Interviewer: What is the target, and where does the binder sit on it?

Designer: It is a RelE/ParE family toxin from a type II toxin-antitoxin system in Chitinophagaceae. The site combines an exposed strand near the N-terminus with neighbouring helices. Our binder is a nanobody. All the structures and outcomes here are computed, and none has been checked by experiment.

Interviewer: The target sequence is: MAYRLIILKAAADDTTEAYNYYEDIQPGLGDRFLAELLVRFNEISRHPQYYGFIDEQHIIRDVKLKSFPYLVVYEIESEAVVIYSVHCAYRNPDKRIRK

The starting nanobody, numbered sequentially rather than by an antibody scheme, is: QVQLVESGGGSVQAGGSLRLSCAASGNIFSDYPVGWFRQAPGKEREGVAALYQDRNIYYYADSVKGRFTVSLDNAKNTVYLQMNSLKPEDTALYYCAALKGPGGFLRFYSGGEPYWGQGTQVTVSA

Predicted complex (target, then binder):
Amino acid sequence: MAYRLIILKAAADDTTEAYNYYEDIQPGLGDRFLAELLVRFNEISRHPQYYGFIDEQHIIRDVKLKSFPYLVVYEIESEAVVIYSVHCAYRNPDKRIRK
Amino acid sequence: QVQLVESGGGSVQAGGSLRLSCAASGNIFSDYPVGWFRQAPGKEREGVAALYQDRNIYYYADSVKGRFTVSLDNAKNTVYLQMNSLKPEDTALYYCAALKGPGGFLRFYSGGEPYWGQGTQVTVSA
Repeated sequence: MAYRLIILKAAADDTTEAYNYYEDIQPGLGDRFLAELLVRFNEISRHPQYYGFIDEQHIIRDVKLKSFPYLVVYEIESEAVVIYSVHCAYRNPDKRIRK
Repeated sequence: QVQLVESGGGSVQAGGSLRLSCAASGNIFSDYPVGWFRQAPGKEREGVAALYQDRNIYYYADSVKGRFTVSLDNAKNTVYLQMNSLKPEDTALYYCAALKGPGGFLRFYSGGEPYWGQGTQVTVSA
């Protein structure tokens, strides 16, 4: 059974920023980024336990996009998966965990 | 041509509940994410909650998470916003919108041209 995904505002803002960044480089590149992000969201929704932890309490997980240097940071909460951020891999890792 | 009609607004005391409805003139919600937005006087319009049912993806603004719930009734082509534990800060004109394209949900702050409803007023008194 697939988990319901809940996207936090920070993750939605991250996604918008990344989309605009790639569209500024080349029209259509932002669309490719979104398509790959949605594929990764689908995988997380179906198999959220497949990806490893990034914190000491073993609560927060991440997964990389294949073609873009971005990480999806998330947690499994009861019957849902909460997406905390869509973070560029070259940025400070401490920003991956938000509340 | 798609038309969205909001209803269910009104006046309520703080702590109360309201349920907003957004009825579509066609089967648009299977193809597009749907979102609820609000605008208070003198403020910018902000996203409140959204649902991309085909992908089972939900969005809630931090200020409403845990209090508001978005849901969809496919049989009625109607999306709902259940608003609990209302605060005076929730006072605003509430709009529903269908967010064009598969990525529209994830970029509804800066994305394309959504289909908008006319809005329904919610007033929360102390």

How do they meet?

Designer: The binder's CDR2 pairs with the target strand through backbone hydrogen bonds to L5 and I7, while CDR3 lies against target helix residues including T16, Y19, L34 and F41. Every replacement is in the binder, and each variant is compared with the parent, the best design so far.

Interviewer: Binder N56 rests against target R4 and hydrogen-bonds to the backbone of Y3 and L5. Is the interaction likely to be reinforced by N56->D?

Designer: No, it is likely undermined, and no reliable pose emerges. Aspartate might look attractive beside an arginine, but it lacks asparagine's side-chain hydrogen-bond donor, which may matter beside the target backbone.

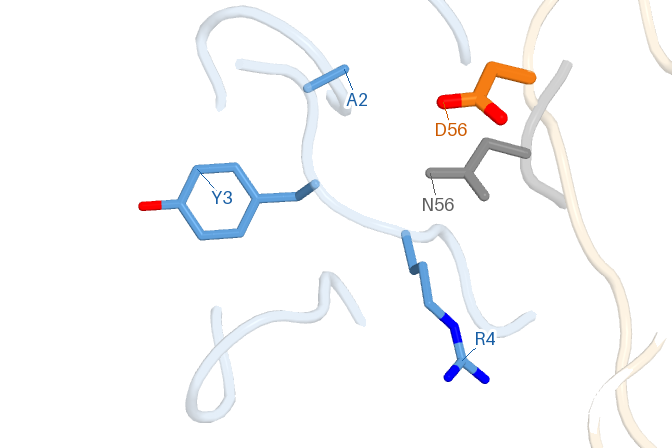
N56->D near target A2, Y3 and R4, with the old side chain gray, the new one orange and target residues blue. These views use one predicted model apiece and draw its polar contacts as dashes; a bond that most other predictions lack is treated as absent in the text.

Interviewer: Binder I57 touches target L5, I7 and F41, while Y109 in CDR3 has no steady contact. Does I57->L + Y109->L weaken the interaction?

Designer: No, it is predicted to tighten, and this becomes the parent. L57 keeps L5 and F41, and L109 reaches target A12. Binder L106 and S110 gain contacts with L37 and T16, while R55 and Y59 lose theirs with L38 and A12. The leucines may fit this nonpolar surface better, though neither can be credited alone.

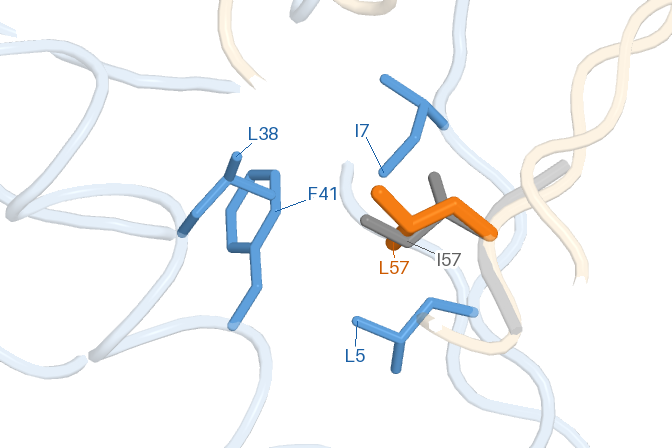
I57->L among target L5, I7, L38 and F41.

Interviewer: Binder L57 now sits on target L5 and F41, and F105 grazes I7. Will the target be bound less tightly after L57->V + F105->L?

Designer: Yes, much less tightly in the prediction, with no dependable pose. Both side chains shrink, so they may leave the hydrophobic patch underfilled.

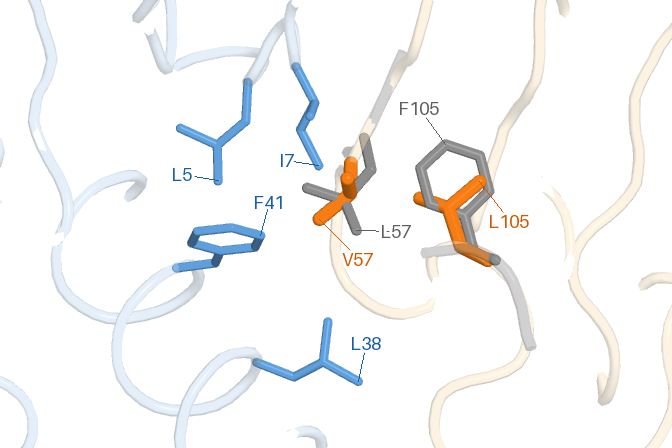
L57->V + F105->L beside target L5, I7, L38 and F41.

Interviewer: Binder Y58 pairs with the target strand and covers R4 and I6. L106 touches target T15, L34, L37 and F41. How would you categorise the effect of Y58->T + L106->F on affinity?

Designer: Affinity-reducing, by prediction. T58 keeps the pairing and adds a hydrogen bond to the L5 backbone, but loses I6. F106 trades L37 and F41 for I7, A12 and T16, and binder R107 leaves Y19 and L34. Lost strand coverage or a ring that sits poorly between the helices could each be responsible.

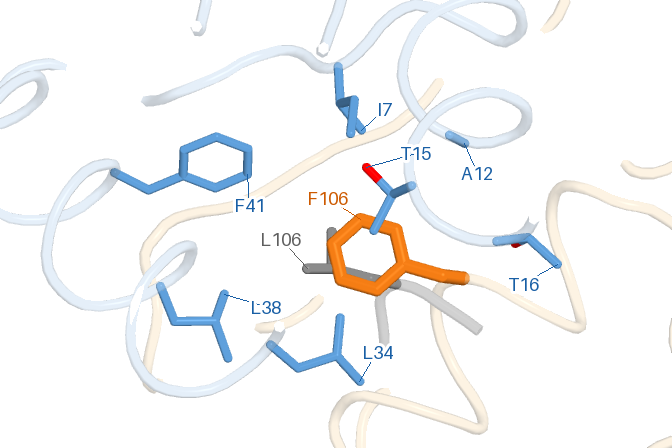
L106->F with target I7, A12, T15, T16, L34, L38 and F41.

Interviewer: Binder L106 lies against those helices, and L109 against target A12. Would the binder bind better or worse after L106->A + L109->F?

Designer: Far worse, the model suggests, and it offers no trustworthy pose. Alanine probably leaves a hydrophobic gap, while phenylalanine may crowd A12. The two effects cannot be separated here.

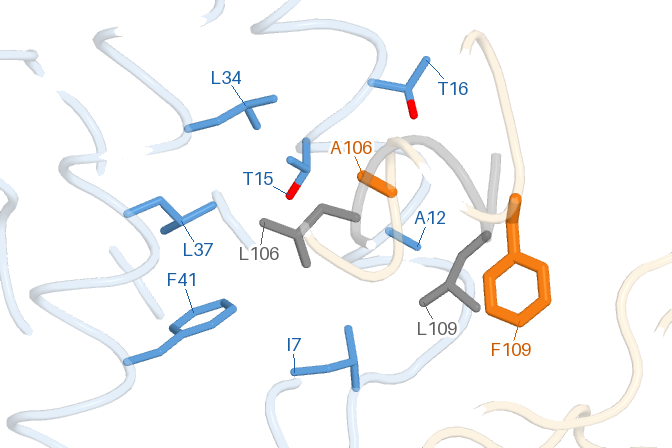
L106->A + L109->F laid onto the parent's pose, with target I7, A12, T15, T16, L34, L37 and F41.

Interviewer: N56->G + L109->Y changes the binder's contact with target R4 and L5, and returns the residue over A12 to tyrosine. Better, worse or a tie?

Designer: Predicted to be much worse, with the pose uncertain. Glycine could loosen the backbone that pairs with the strand, and tyrosine gives up the leucine that reached A12.

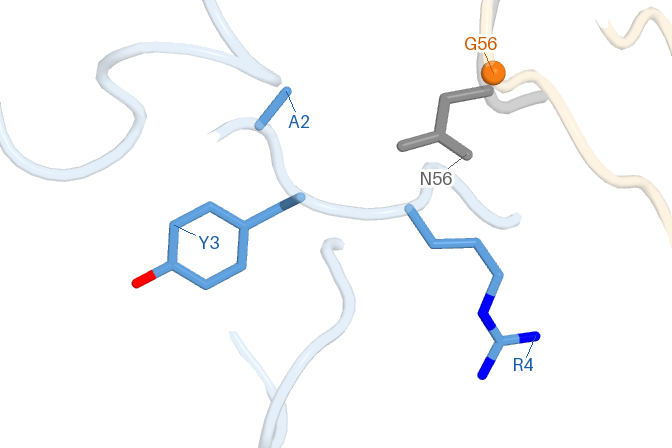
N56->G near target A2, Y3 and R4.

Interviewer: Binder N56 lies by target R4, and S110 hydrogen-bonds to target T16. Is the interaction likely to be reinforced by N56->F + S110->R?

Designer: No, it is likely to be badly undermined, and no convincing pose appears. Two compact polar residues become bulky ones, which may cost both fit and hydrogen bonding.

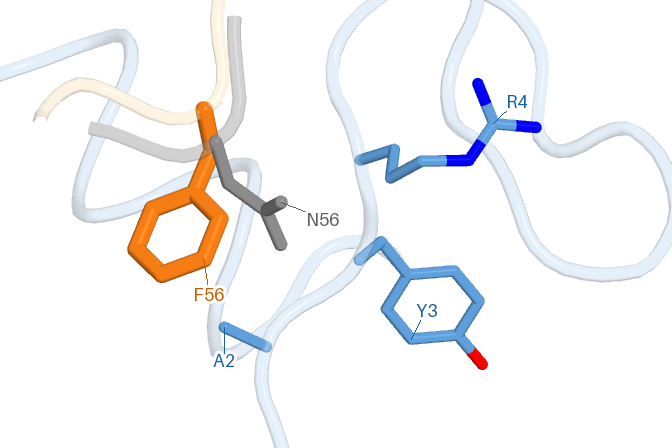
N56->F near target A2, Y3 and R4.

Interviewer: Does Y58->H + S110->F weaken the interaction, given that Y58 covers target R4 and I6, and S110 bonds to T16?

Designer: Yes, it is expected to weaken. H58 keeps the strand pairing but loses I6. F110 spreads over target K9, A12, D13 and T16 without serine's hydrogen bond, and binder L57 and Y59 reach I7. The added contacts apparently do not make up for what is lost. Like threonine, histidine at 58 fails to cover I6.

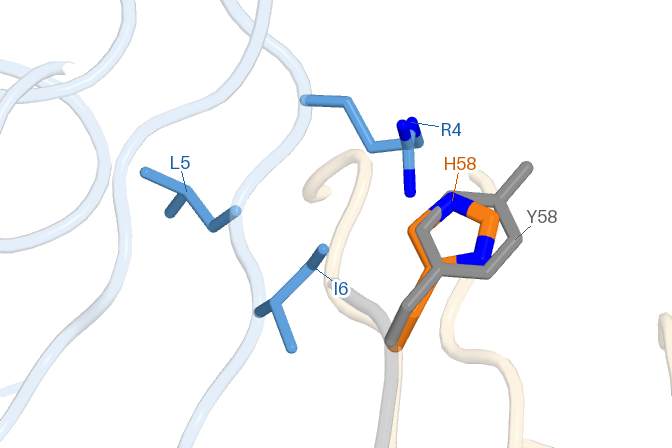
Y58->H beside target R4, L5 and I6.

Interviewer: Consider N56->E alone, at the residue that rests on target R4 and pairs with L5. Will the target be bound less tightly?

Designer: Yes, less tightly, as modelled. The backbone bond to L5 survives, but the contact with R4 goes. Neither acidic residue profits from that arginine, which suggests this position suits a compact, neutral amide.

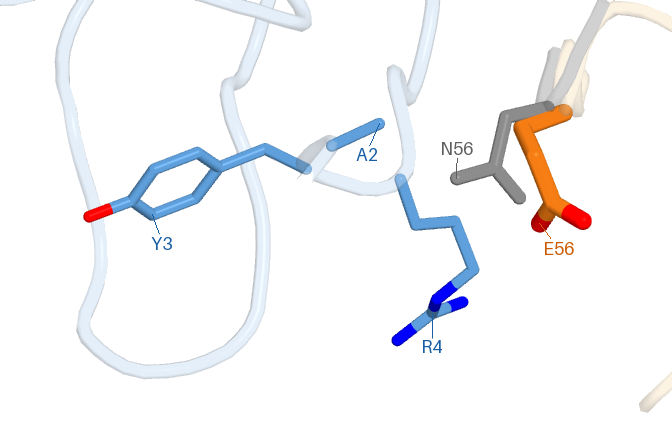
N56->E near target A2, Y3 and R4.

Interviewer: Binder Y52 in CDR2 has no steady contact with the target. Which affinity category fits Y52->D?

Designer: Affinity-neutral in the prediction, so the parent stays. D52 makes no steady contact either. Binder R55 and L106 pick up target L38, and R107 hydrogen-bonds to Y19, without a net gain. Position 52 probably contributes little directly.

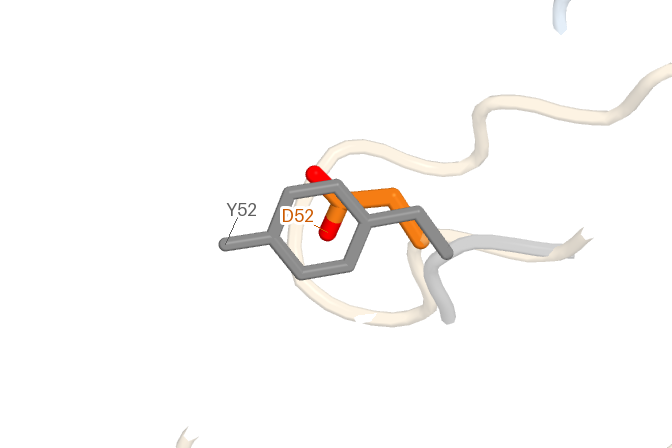
Y52->D, with no target residue close enough to draw.

Interviewer: Binder Y59 leans on target L8 and K9. Would binding be better or worse after Y59->R?

Designer: Much worse, going by the prediction, which finds no reliable pose. A tyrosine ring can lie along leucine and the hydrocarbon part of lysine. Arginine probably sacrifices that fit while bringing a positive charge close to K9.

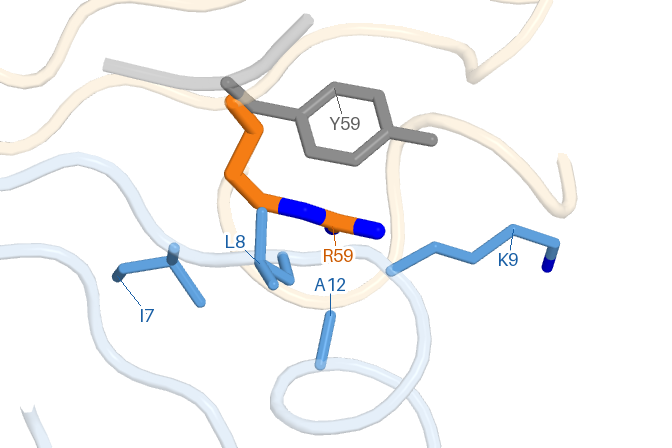
Y59->R beside target I7, L8, K9 and A12.

Interviewer: Binder N56 and Y58 both pair with the target strand and touch R4, and Y58 also touches I6. Is N56->G + Y58->F better, worse or a tie?

Designer: Far worse in the model, with no settled pose. Phenylalanine removes only a hydroxyl, and both variants with G56 fare badly. I suspect the glycine, although it never appears alone.

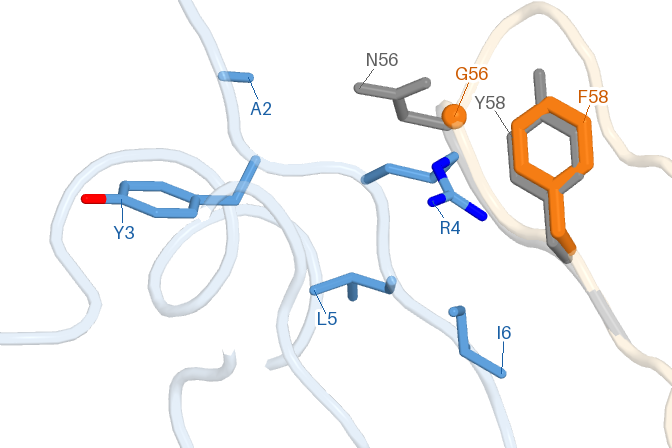
N56->G + Y58->F laid onto the parent's pose, with target A2, Y3, R4, L5 and I6.

Interviewer: Binder P102 only brushes target L38, and L109 touches A12. Is the interaction likely to be reinforced by P102->S + L109->T?

Designer: No, it is likely to suffer greatly, and the pose is unresolved. Proline may hold CDR3 in shape, and threonine offers less nonpolar surface than leucine. Either change could matter.

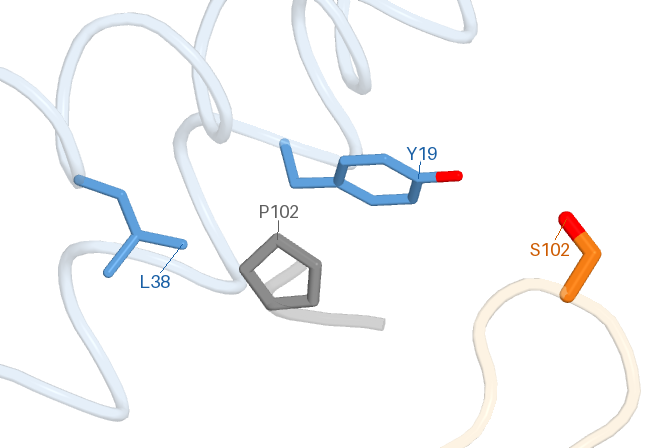
P102->S laid onto the parent's pose, with target Y19 and L38.

Interviewer: In the parent, neither R55 in CDR2 nor G112 in CDR3 steadily touches the target. Does R55->Y + G112->D weaken the interaction?

Designer: No, it is predicted to tighten greatly, and this is the new parent. Y55 settles on target L38, while D112 makes no steady contact. Binder L57 and Y59 gain I7, though L106 loses T15 and L37, and R107 loses L34. An aromatic ring plausibly suits L38 better than a charged side chain, but D112 could also help by shaping the loop.

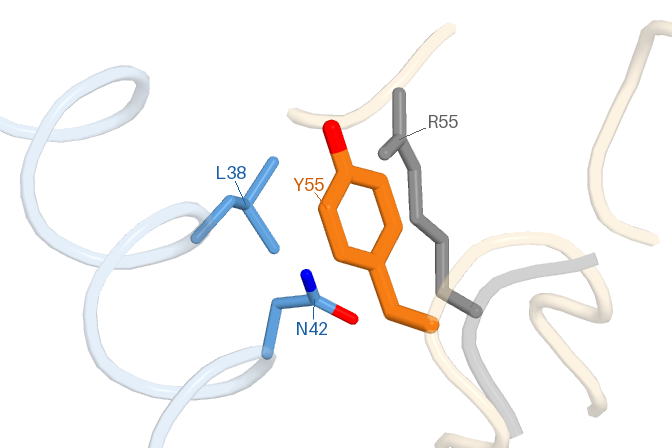
R55->Y beside target L38 and N42.

Interviewer: Binder L57 now touches target L5, I7 and F41, and R107 touches Y19. Will the target be bound less tightly after L57->F + R107->I?

Designer: Yes, it is expected to be bound far less tightly. F57 exchanges I7 for L38, and I107 touches T16, Y19 and L34. Along the strand, binder N56 loses a hydrogen bond to the Y3 backbone, Y58 loses I6 and Y59 loses I7. The larger ring may push CDR2 out of position, although I107 could share the blame.

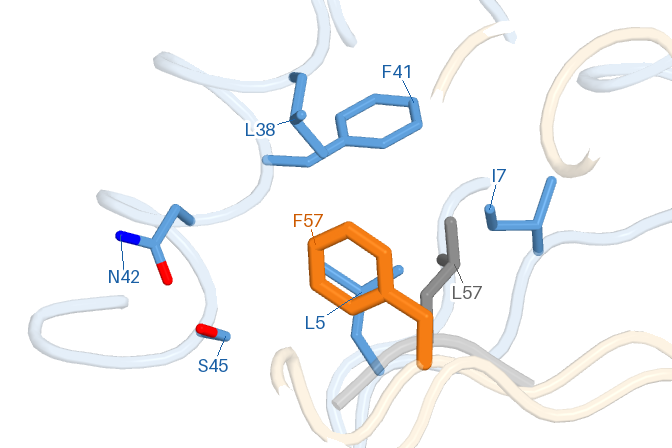
L57->F among target L5, I7, L38, F41, N42 and S45.

Interviewer: Binder F29 sits in CDR1 without steady target contact. How would you categorise F29->S?

Designer: Affinity-enhancing, by prediction, so it is carried into the parent. S29 has no steady contact either. Binder Y59 gains target A12, framework D62 gains K9 and P102 gains L34, while R107 loses Y19. The effect is presumably indirect, and the contacts do not show how it arises.

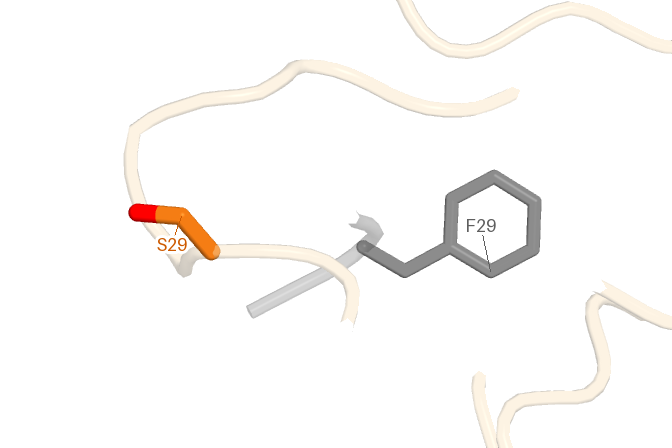
F29->S with the old binder laid onto the new pose and no target residue close enough to draw.

Interviewer: Would binding be better or worse with L57->W alone, replacing the leucine on target L5, I7 and F41?

Designer: Far worse, apparently, in the model. Like phenylalanine, W57 touches L5, L38 and F41 but not I7. Binder Y58 loses I6 and Y59 loses I7 and A12, although L106 gains F41 and R107 regains Y19. This single replacement supports the idea that a large ring here disturbs the strand contacts.

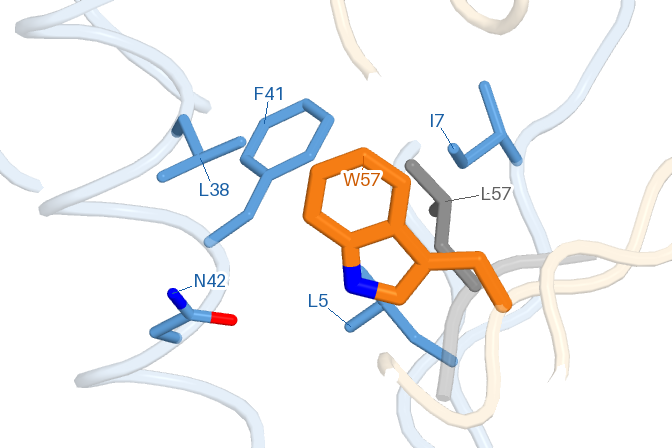
L57->W among target L5, I7, L38, F41 and N42.

Interviewer: Binder P114 in CDR3 makes no steady target contact. Is P114->I better, worse or a tie?

Designer: Much worse, as computed. I114 also stays off the target. Binder L106 gains A12, but the contacts of Y59 with A12, D62 with K9 and P102 with L34 disappear. Proline may support the loop's shape from a distance.

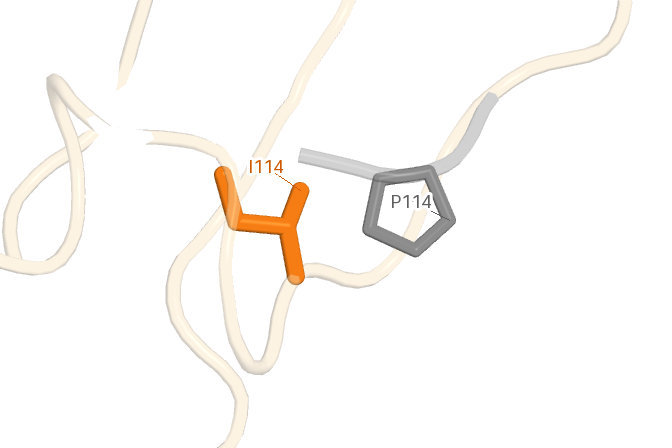
P114->I with the old binder laid onto the new pose and no target residue close enough to draw.

Interviewer: Which design comes out best overall?

Designer: The one carrying F29->S + R55->Y + I57->L + Y109->L + G112->D. It is predicted to bind far better than the start, with a confidently modelled interface.

Its sequence is: QVQLVESGGGSVQAGGSLRLSCAASGNISSDYPVGWFRQAPGKEREGVAALYQDYNLYYYADSVKGRFTVSLDNAKNTVYLQMNSLKPEDTALYYCAALKGPGGFLRFLSGDEPYWGQGTQVTVSA

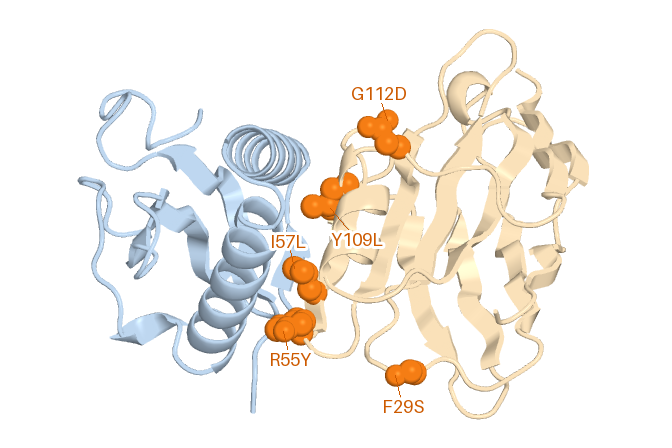
The final complex, with the target pale blue, the binder pale orange and side chains that differ from the start as orange spheres.

Interviewer: What does this target want from a binder?

Designer: The predictions favor a CDR2 that pairs with the backbone of target L5 and I7. That goes with a neutral asparagine at binder position 56, a medium-sized leucine at 57 against L5, I7 and F41, and tyrosines at 55 over L38, at 58 over R4 and I6, and at 59 over I7, K9 and A12. In CDR3 they favor leucine at 106 against T16, Y19 and L34, and at 109 against I7, A12 and T15. Away from the interface, they favor S29 and P114.

They argue against acids at 56, large rings at 57, arginine at 59 and isoleucine at 114. Less certainly, since these replacements come in pairs, they discourage glycine at 56, smaller side chains at 57, 58 or 106, bulk at 110 and the loss of P102. Extra contacts with the helices do not appear to compensate for a disturbed fit along the strand.